# Shaping a minibinder against a hydrogenase maturation protease

Our target was a hydrogenase maturation protease from a Euryarchaeota archaeon, with this sequence: MICMSRKKLLVLGIGNPILSDDAVGILAAREIRNRNIPGVDVEELSASGIEVMEVMLDREKVVIVDAIMLPDGHPGDVFILREEDFLKTVHASSPHGINLPTAIALGRQTAPGRMPGEIVFIAMQVENIDTFSETLSPRIESKITGLVDTVEGELRKGSNK

We started from an 87-residue minibinder: NIVRRLIREIEEIDLDDLVDELERLRDEVRALSEDDPDKRAVLAILNVFIELAEENGGKFKEEDKRDALRMFRILEDDDFDDVFERQ

Folding the sequences together gives this model.
Amino acid sequence: MICMSRKKLLVLGIGNPILSDDAVGILAAREIRNRNIPGVDVEELSASGIEVMEVMLDREKVVIVDAIMLPDGHPGDVFILREEDFLKTVHASSPHGINLPTAIALGRQTAPGRMPGEIVFIAMQVENIDTFSETLSPRIESKITGLVDTVEGELRKGSNK
Amino acid sequence: NIVRRLIREIEEIDLDDLVDELERLRDEVRALSEDDPDKRAVLAILNVFIELAEENGGKFKEEDKRDALRMFRILEDDDFDDVFERQ
């Protein structure tokens, strides 16, 4: 049986495009897609940890892009977390159902040969996820290109092998 | 195959009954031989979703049912791929 080909590199934008800065991961993923980087799939999800984990299957490397709201965070700051680091945080992407750290752990228990070897979480500190709006706050909008460059830089580390 | 049977049973279970039925299915799977190739993986999935329901007041949302089915389908596909060789 011929398997539908998944590319080895995935950028996964997570967020909600109608809640202001909660769209930043989605918008960053769209810009990565527009850059037409060879060997990279792009997906956009507003979904549970299980759905997020499912799109990771059969990849070598996944870069997840999302918003974050830390109590002392500065809007526009970008954090790069490796799997071992973000598995320790309460700021996982899904607010409902199975959280992403639990979903990843379950995937590694149930389908270990299909889970990617490398998962990187790139998050931007935002300031407004409570407003019903399709627009980013001006501060976050001014910094999104830097976020996209960071994501592309991370993708190129994998492709230099 | 226990995984295929679980998928069919869970698809037919009403959301209101799902927690109790998953607990019943967990008891059935616990009774399987330790040599069953899927027992550990199936129990891992069931335990995660049963614990989720306990945290949510003993209730599932439709999303939770879909996620449980997704996990069992992922497990089914992994077993299926191991059996076939491409010609």
């Amino acid at each position: 049986m011929i398997c539908m080909s998944r590319k080895k590199l995935l950028v996964l934008g997570i967020g909600n495009p109608i809640l202001s800065d909660d769209a930043v991961g989605i918008l960053a993923a769209r810009e990565i897609r527009n850059r037409n980087i060879p060997g990279v799939d792009v997906e956009e999800l507003s979904a549970s940890g299980i759905e997020v984990m499912e799109v990771m299957l059969d990849r070598e490397k996944v870069v997840i892009v999302d918003a974050i709201m830390l109590p002392d965070g500065h809007p526009g700051d970008v954090f790069i977390l490796r799997e071992e680091d973000f598995l320790k945080t309460v700021h996982a992407s899904s607010p409902h159902g199975i959280n992403l750290p639990t979903a990843i752990a379950l995937g590694r228990q149930t389908a270990p040969g299909r889970m990617p070897g490398e998962i990187v979480f790139i998050a931007m500190q935002v300031e407004n996820i409570d407003t019903f709006s399709e627009t980013l706050s001006p501060r976050i909008e001014s910094k999104i290109t830097g976020l996209v460059d960071t994501v592309e830089g991370e993708l190129r580390k994998g492709s230099n092998k | 195959n226990i995984v295929r049977r679980l998928i069919r049973e869970i698809e037919e279970i009403d959301l209101d009954d799902l927690v109790d039925e998953l607990e019943r299915l967990r008891d059935e799977v616990r009774a399987l031989s330790e040599d069953d190739p899927d027992k550990r993986a199936v129990l891992a999935i069931l335990n995660v979703f049963i614990e989720l329901a306990e945290e949510n007041g003993g209730k599932f949302k439709e999303e939770d049912k879909r996620d449980a089915l997704r996990m069992f389908r992922i497990l089914e596909d992994d077993d299926f791929d191991d059996v076939f060789e491409r010609q």

Let's begin with the site. The target offered a hydrophobic patch made of Ile50, Met53, Leu57, Ile98 and Leu106, bordered by acidic Glu51 and Glu54 and polar Ser48, Gln109 and Thr110. The binder met it with helices 3 and 4.

Each candidate carried one swap in the working design, meaning the best binder up to that point. All structures and outcomes here were computed predictions, untested by experiment.

## Helix 4 over the hydrophobic patch

Swap the binder's methionine 71 to lysine, and it ended up a far weaker binder in the prediction. Met71 had rested among the target's Ile50, Met53, Leu106 and Thr110, and with lysine no reliable binding arrangement emerged. Burying a charge in such greasy surroundings was probably too costly, and methionine stayed.

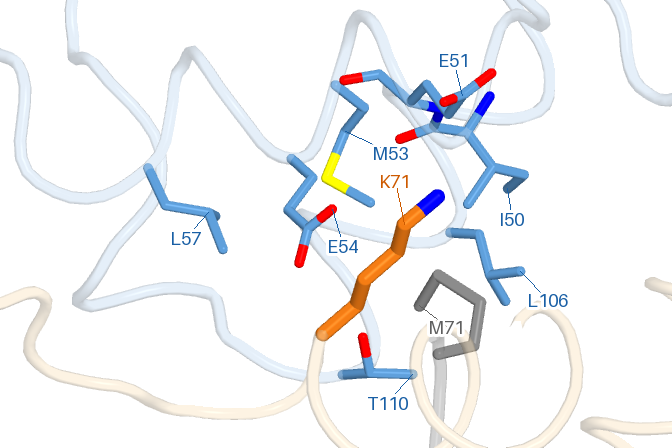
Methionine 71 (gray) to lysine (orange), overlaid on the earlier pose, with target residues in blue, including Ile50, Met53 and Leu106. Dashes in these pictures mark polar contacts in a single prediction; the description keeps to bonds found in a majority of the models.

Changing the binder's isoleucine 74 to threonine was expected to weaken the complex severely. Ile74 had leaned against the target's Glu54 and Leu57, whereas this candidate could not be placed with confidence. Threonine kept the branching but was smaller and more polar, likely a poor partner for that leucine. We kept isoleucine.

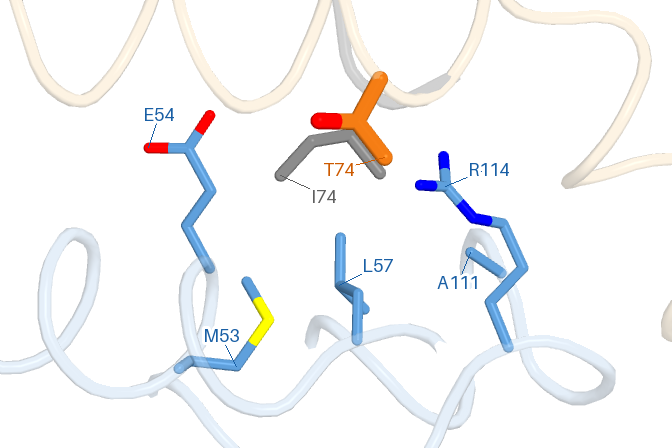
Isoleucine 74 to threonine, overlaid on the earlier pose near the target's Met53, Glu54 and Leu57.

## The polar borders

On helix 3, alanine 44 to serine was predicted to enhance affinity. Alanine had only grazed the target's Leu106 and Gln109, while serine's hydroxyl made a hydrogen bond to that glutamine. The bond plausibly outweighed a lost contact between the binder's Ile45 and the target's Leu106. Ser44 entered the working design.

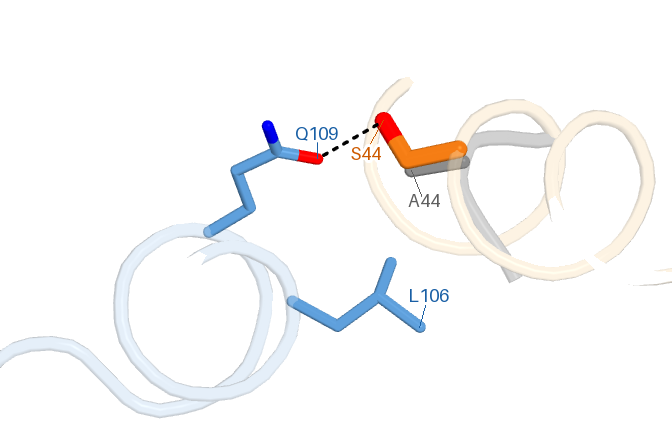
Alanine 44 to serine, beside the target's Leu106 and Gln109.

Modelled binding was impaired when helix 4 carried aspartate 67 to histidine. Histidine still lay against the target's Ile50, but aspartate's hydrogen bond to the target's Ser48 disappeared. The binder's Arg70 also stopped packing against the target's Glu51. Either loss may have mattered, and aspartate remained.

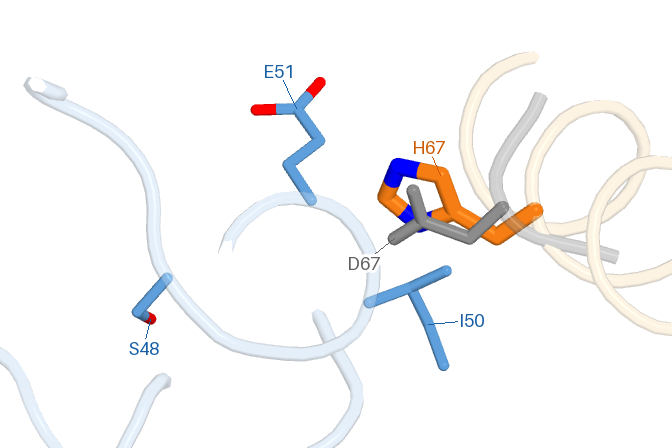
Aspartate 67 to histidine, with the target's Ser48, Ile50 and Glu51.

Following the swap of arginine 70 to glutamate, a turn along that helix, the target was predicted to be bound far worse than by the working design. Arginine had touched the target's Ile50 and formed salt bridges with its Glu51 and Glu54. Glutamate gave no convincing complex, presumably because attraction had become repulsion. We retained arginine.

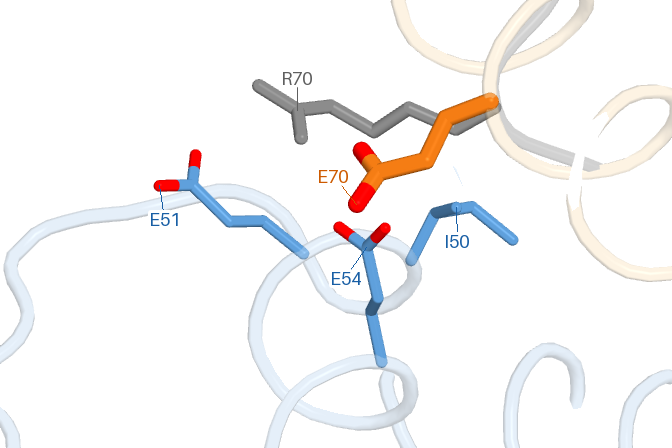
Arginine 70 to glutamate, superimposed on the earlier pose by the target's Ile50, Glu51 and Glu54.

## Around the target's Leu106 and Ile98

Change the binder's methionine 71 to leucine, and its computed binding ended up much like the working design's. Leucine reached the target's Ile50 and Leu106 but gave up Met53 and Thr110, and the binder's Phe49 lost touch with the target's Ile50. A nonpolar side chain of similar size apparently sufficed. With no clear gain, methionine stayed.

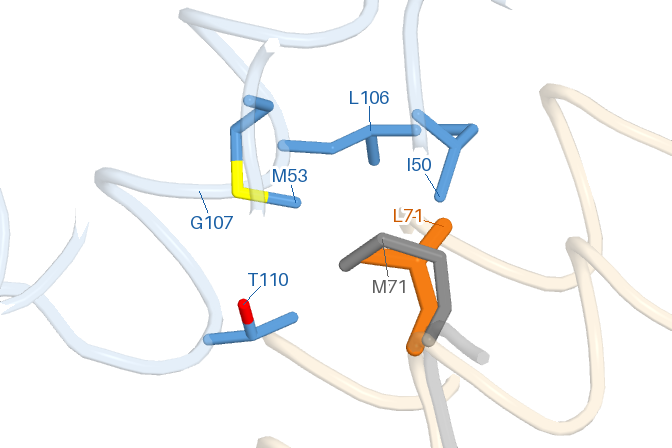
Methionine 71 to leucine, among the target's Ile50, Met53, Leu106 and Thr110.

Taking the binder's serine 44 to glycine was expected to weaken the complex. The hydrogen bond to the target's Gln109 vanished, leaving only glancing contact with that residue and Leu106. Both alanine and glycine had now fared worse than serine, which pointed to the hydroxyl, although glycine may also have loosened the helix. We kept Ser44.

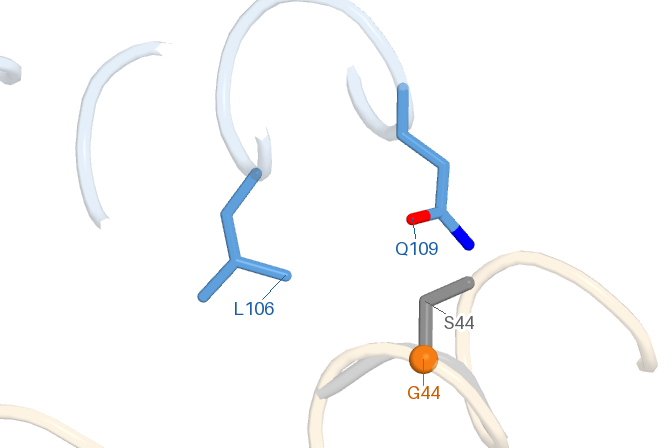
Serine 44 to glycine, next to the target's Leu106 and Gln109.

Further along helix 3, phenylalanine 49 to tyrosine was predicted to reduce affinity sharply. Phenylalanine's ring had nestled against the target's Ile50 and Ile98, and the tyrosine candidate found no dependable placement. The added hydroxyl may have been crowded, or stranded without a hydrogen-bond partner beside those isoleucines. Phenylalanine remained.

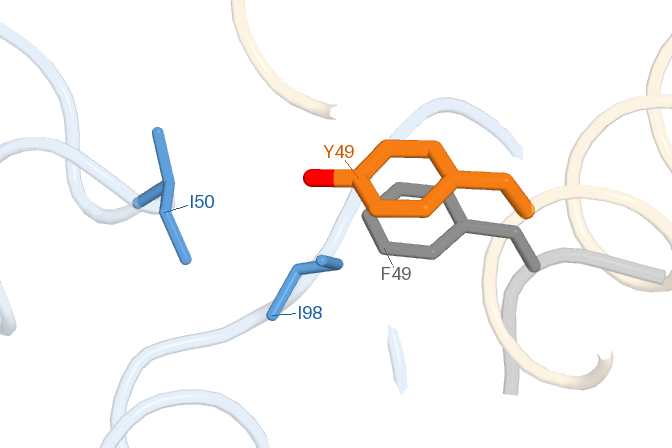
Phenylalanine 49 to tyrosine, with the target's Ile50 and Ile98.

## Along the face of helix 4

Predicted binding was badly impaired by changing the binder's isoleucine 74 to serine. No trustworthy complex appeared, so we could not see what replaced the contacts with the target's Glu54 and Leu57. As with threonine, a small polar side chain probably covered too little of that surface. The swap was dropped.

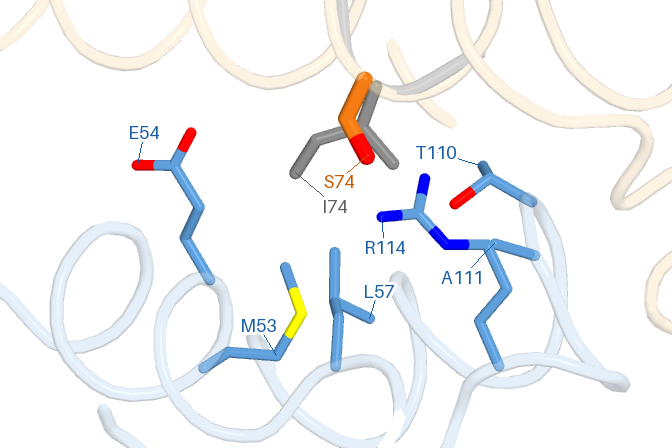
Isoleucine 74 to serine, overlaid on the earlier pose near the target's Glu54, Leu57 and Thr110.

After the binder's aspartate 78 to valine swap, the target was expected to be bound better than by the working design. Both side chains sat against the target's Ala111, in a loop, so the contacts alone did not explain the gain. Removing a charge beside that nonpolar residue may have helped. Val78 was carried forward alongside Ser44.

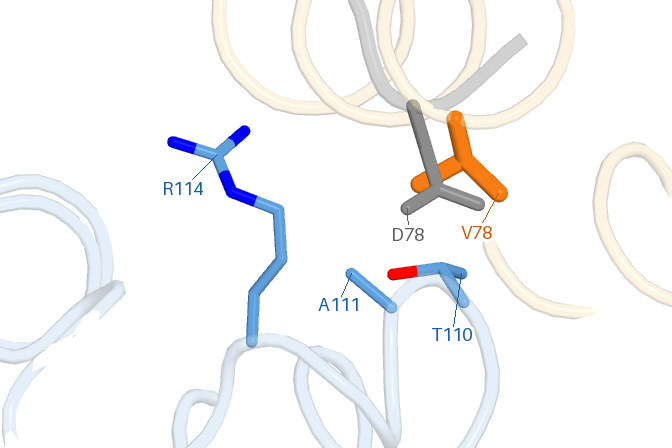
Aspartate 78 to valine, by the target's Thr110, Ala111 and Arg114.

Swap the binder's aspartate 67 to isoleucine, and the result was a far weaker predicted binder. Its position on the target became uncertain. Isoleucine might have suited the target's Ile50, but its side chain could not hydrogen-bond to the target's Ser48. Together with histidine, this suggested that aspartate's particular polar contact mattered. Aspartate stayed.

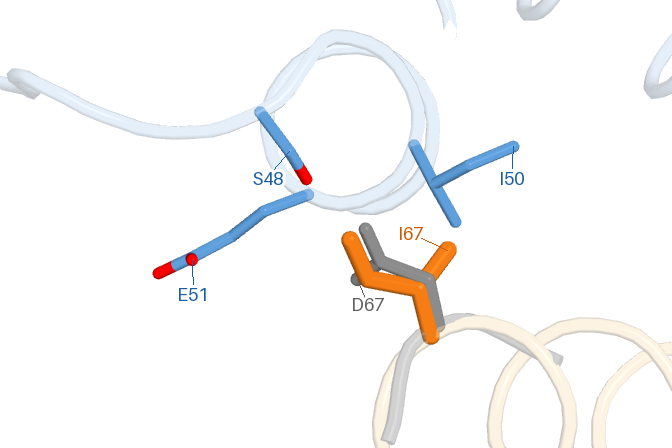
Aspartate 67 to isoleucine, superimposed on the earlier pose beside the target's Ser48, Ile50 and Glu51.

## The loop around the target's His96

On helix 3, asparagine 56 to serine came out roughly neutral for computed affinity. Asparagine had merely brushed the target's Pro95 and His96, and serine made no consistent contact. There seemed to be little to lose at this fringe, and the working design kept asparagine.

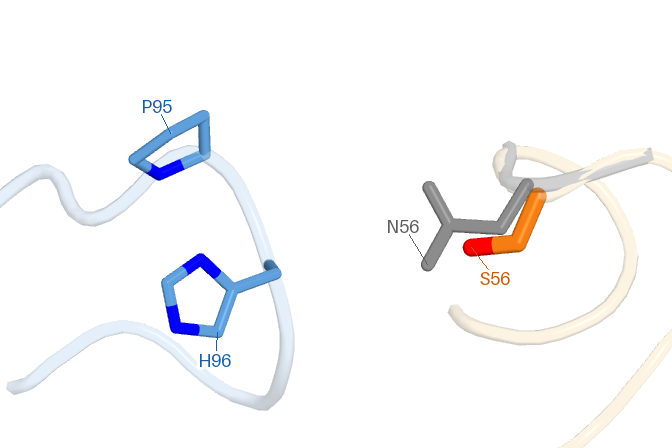
Asparagine 56 to serine, near the target's Pro95 and His96.

## From the target's Met53 across to Ala111

Modelled binding was greatly impaired with the binder's methionine 71 changed to phenylalanine. The ring kept the target's Ile50, Met53 and Leu106, lost Thr110, and newly reached Ile98 and Ala103. Elsewhere, the binder's Phe49 and Leu52 parted from the target's Ile50 and Ile98, respectively, and the binder's Asp67 lost its hydrogen bond to the target's Ser48. The bulky ring seemed to gain its contacts by disturbing those of its neighbours, and it was not kept.

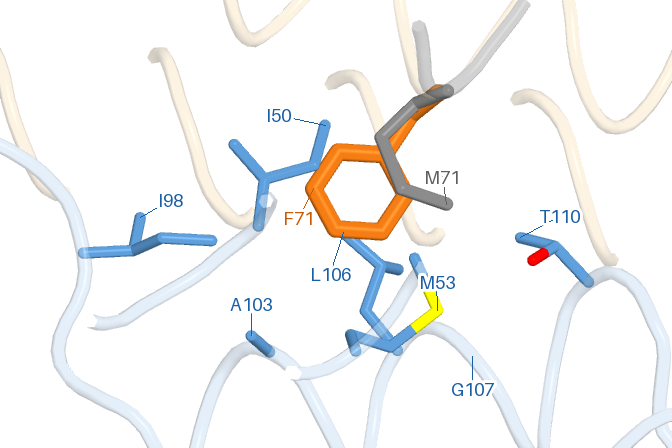
Methionine 71 to phenylalanine, among the target's Ile50, Met53, Ile98, Ala103 and Leu106.

Following the binder's isoleucine 74 to methionine swap, the target was predicted to be held far less well than by the working design. No credible arrangement replaced isoleucine's fit against the target's Glu54 and Leu57. Considered with threonine and serine, this suggested that the position needed a compact, branched shape as well as hydrophobicity. Isoleucine remained.

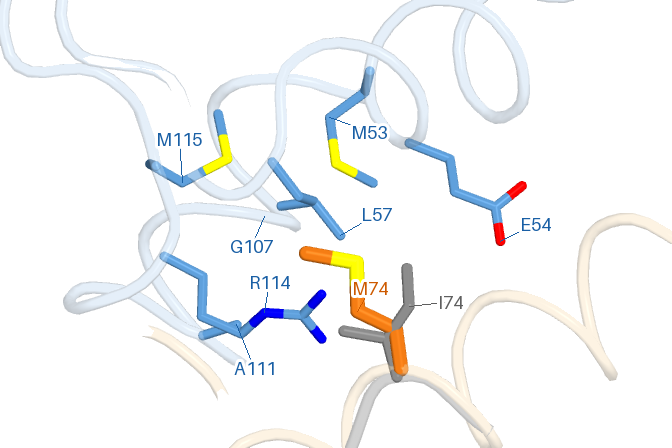
Isoleucine 74 to methionine, overlaid on the earlier pose near the target's Met53, Glu54, Leu57 and Arg114.

Trim the binder's valine 78 to alanine, and it ended up binding about like the working design in the prediction. Alanine only skimmed the target's Thr110 and Ala111, while the binder's Arg70 gained packing against the target's Glu54. Valine's earlier benefit therefore probably owed more to removing aspartate than to filling space. Valine stayed.

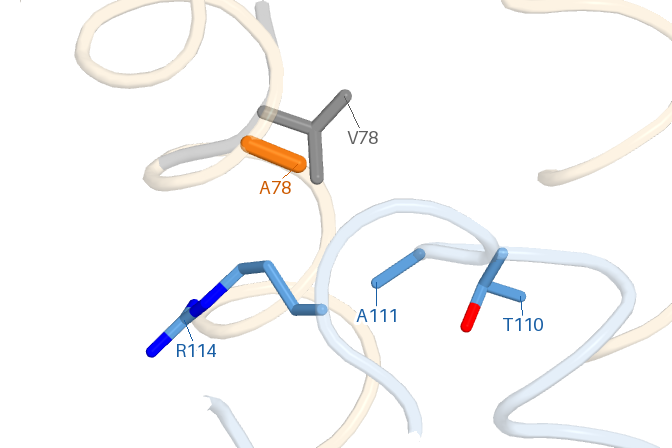
Valine 78 to alanine, beside the target's Thr110, Ala111 and Arg114.

On helix 3, alanine 41 to threonine was expected to strengthen the complex. In the working design, alanine had only faint contact with the target's Thr110, whereas threonine settled against it. The binder's Ile74 and Leu75 also gained contact with that residue, while its Ile45 lost it. The somewhat larger side chain may have encouraged a snugger fit across both helices. Thr41 was carried forward.

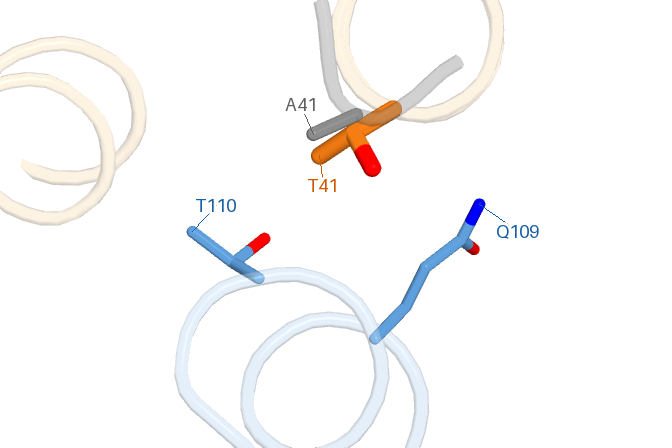
Alanine 41 to threonine, with the target's Gln109 and Thr110.

Tried in this updated binder, methionine 71 to phenylalanine was predicted to cut affinity steeply. Methionine had still been touching the target's Ile50, Met53, Leu106 and Thr110, and this time the candidate could not be reliably positioned at all. The binder's Thr41 had apparently made no room for a rigid ring, so methionine stayed.

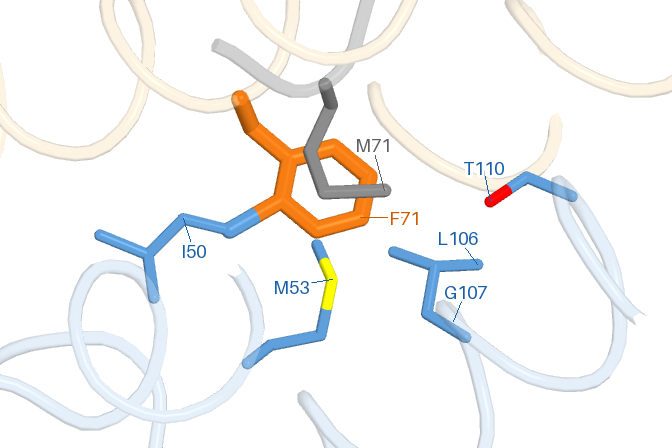
Methionine 71 to phenylalanine, near the target's Ile50, Met53, Leu106, Gly107 and Thr110.

## The whole interface

The best design overall combined alanine 41 to threonine, alanine 44 to serine and aspartate 78 to valine. It was predicted to bind far better than the starting design, and its interface was modelled with confidence.

Here is its sequence: NIVRRLIREIEEIDLDDLVDELERLRDEVRALSEDDPDKRTVLSILNVFIELAEENGGKFKEEDKRDALRMFRILEDVDFDDVFERQ

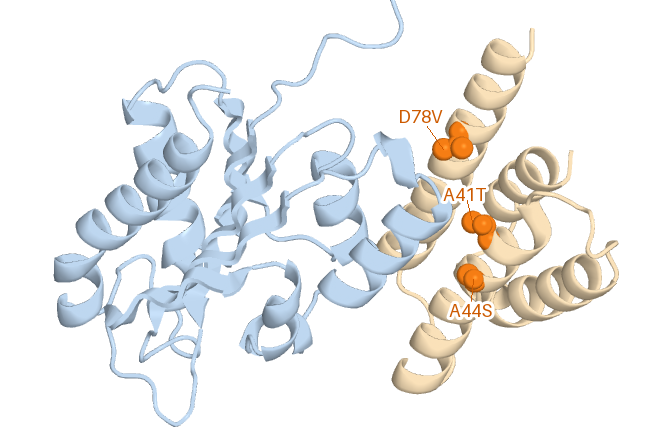
The final complex, with the target in pale blue, the binder in pale orange and the side chains changed from the start as orange spheres.

So what did this target want from a binder? At the centre, the predictions favored closely fitted nonpolar side chains. That meant phenylalanine at binder position 49 against the target's Ile50 and Ile98, methionine or leucine at 71 against its Ile50 and Leu106, and isoleucine at 74 against its Leu57 and Thr110. The binder's Ile45, Val48, Leu52 and Leu75 completed that surface, though they were never varied.

At the borders, the predictions favored matched polar partners: serine at binder position 44 for the target's Gln109, aspartate at 67 for its Ser48, and arginine at 70 for its Glu51 and Glu54. The binder's Glu63, also never varied, hydrogen-bonded to the backbone of the target's Ser48. Near the target's Thr110 and Ala111, threonine was preferred at binder position 41, and uncharged valine or alanine suited 78.

The predictions argued against lysine or an aromatic ring at binder position 71, an added hydroxyl at 49, and small polar or long flexible side chains at 74. They also disfavored giving up the hydrogen bonds at 44 and 67, or placing a negative charge at 70, opposite the target's glutamates.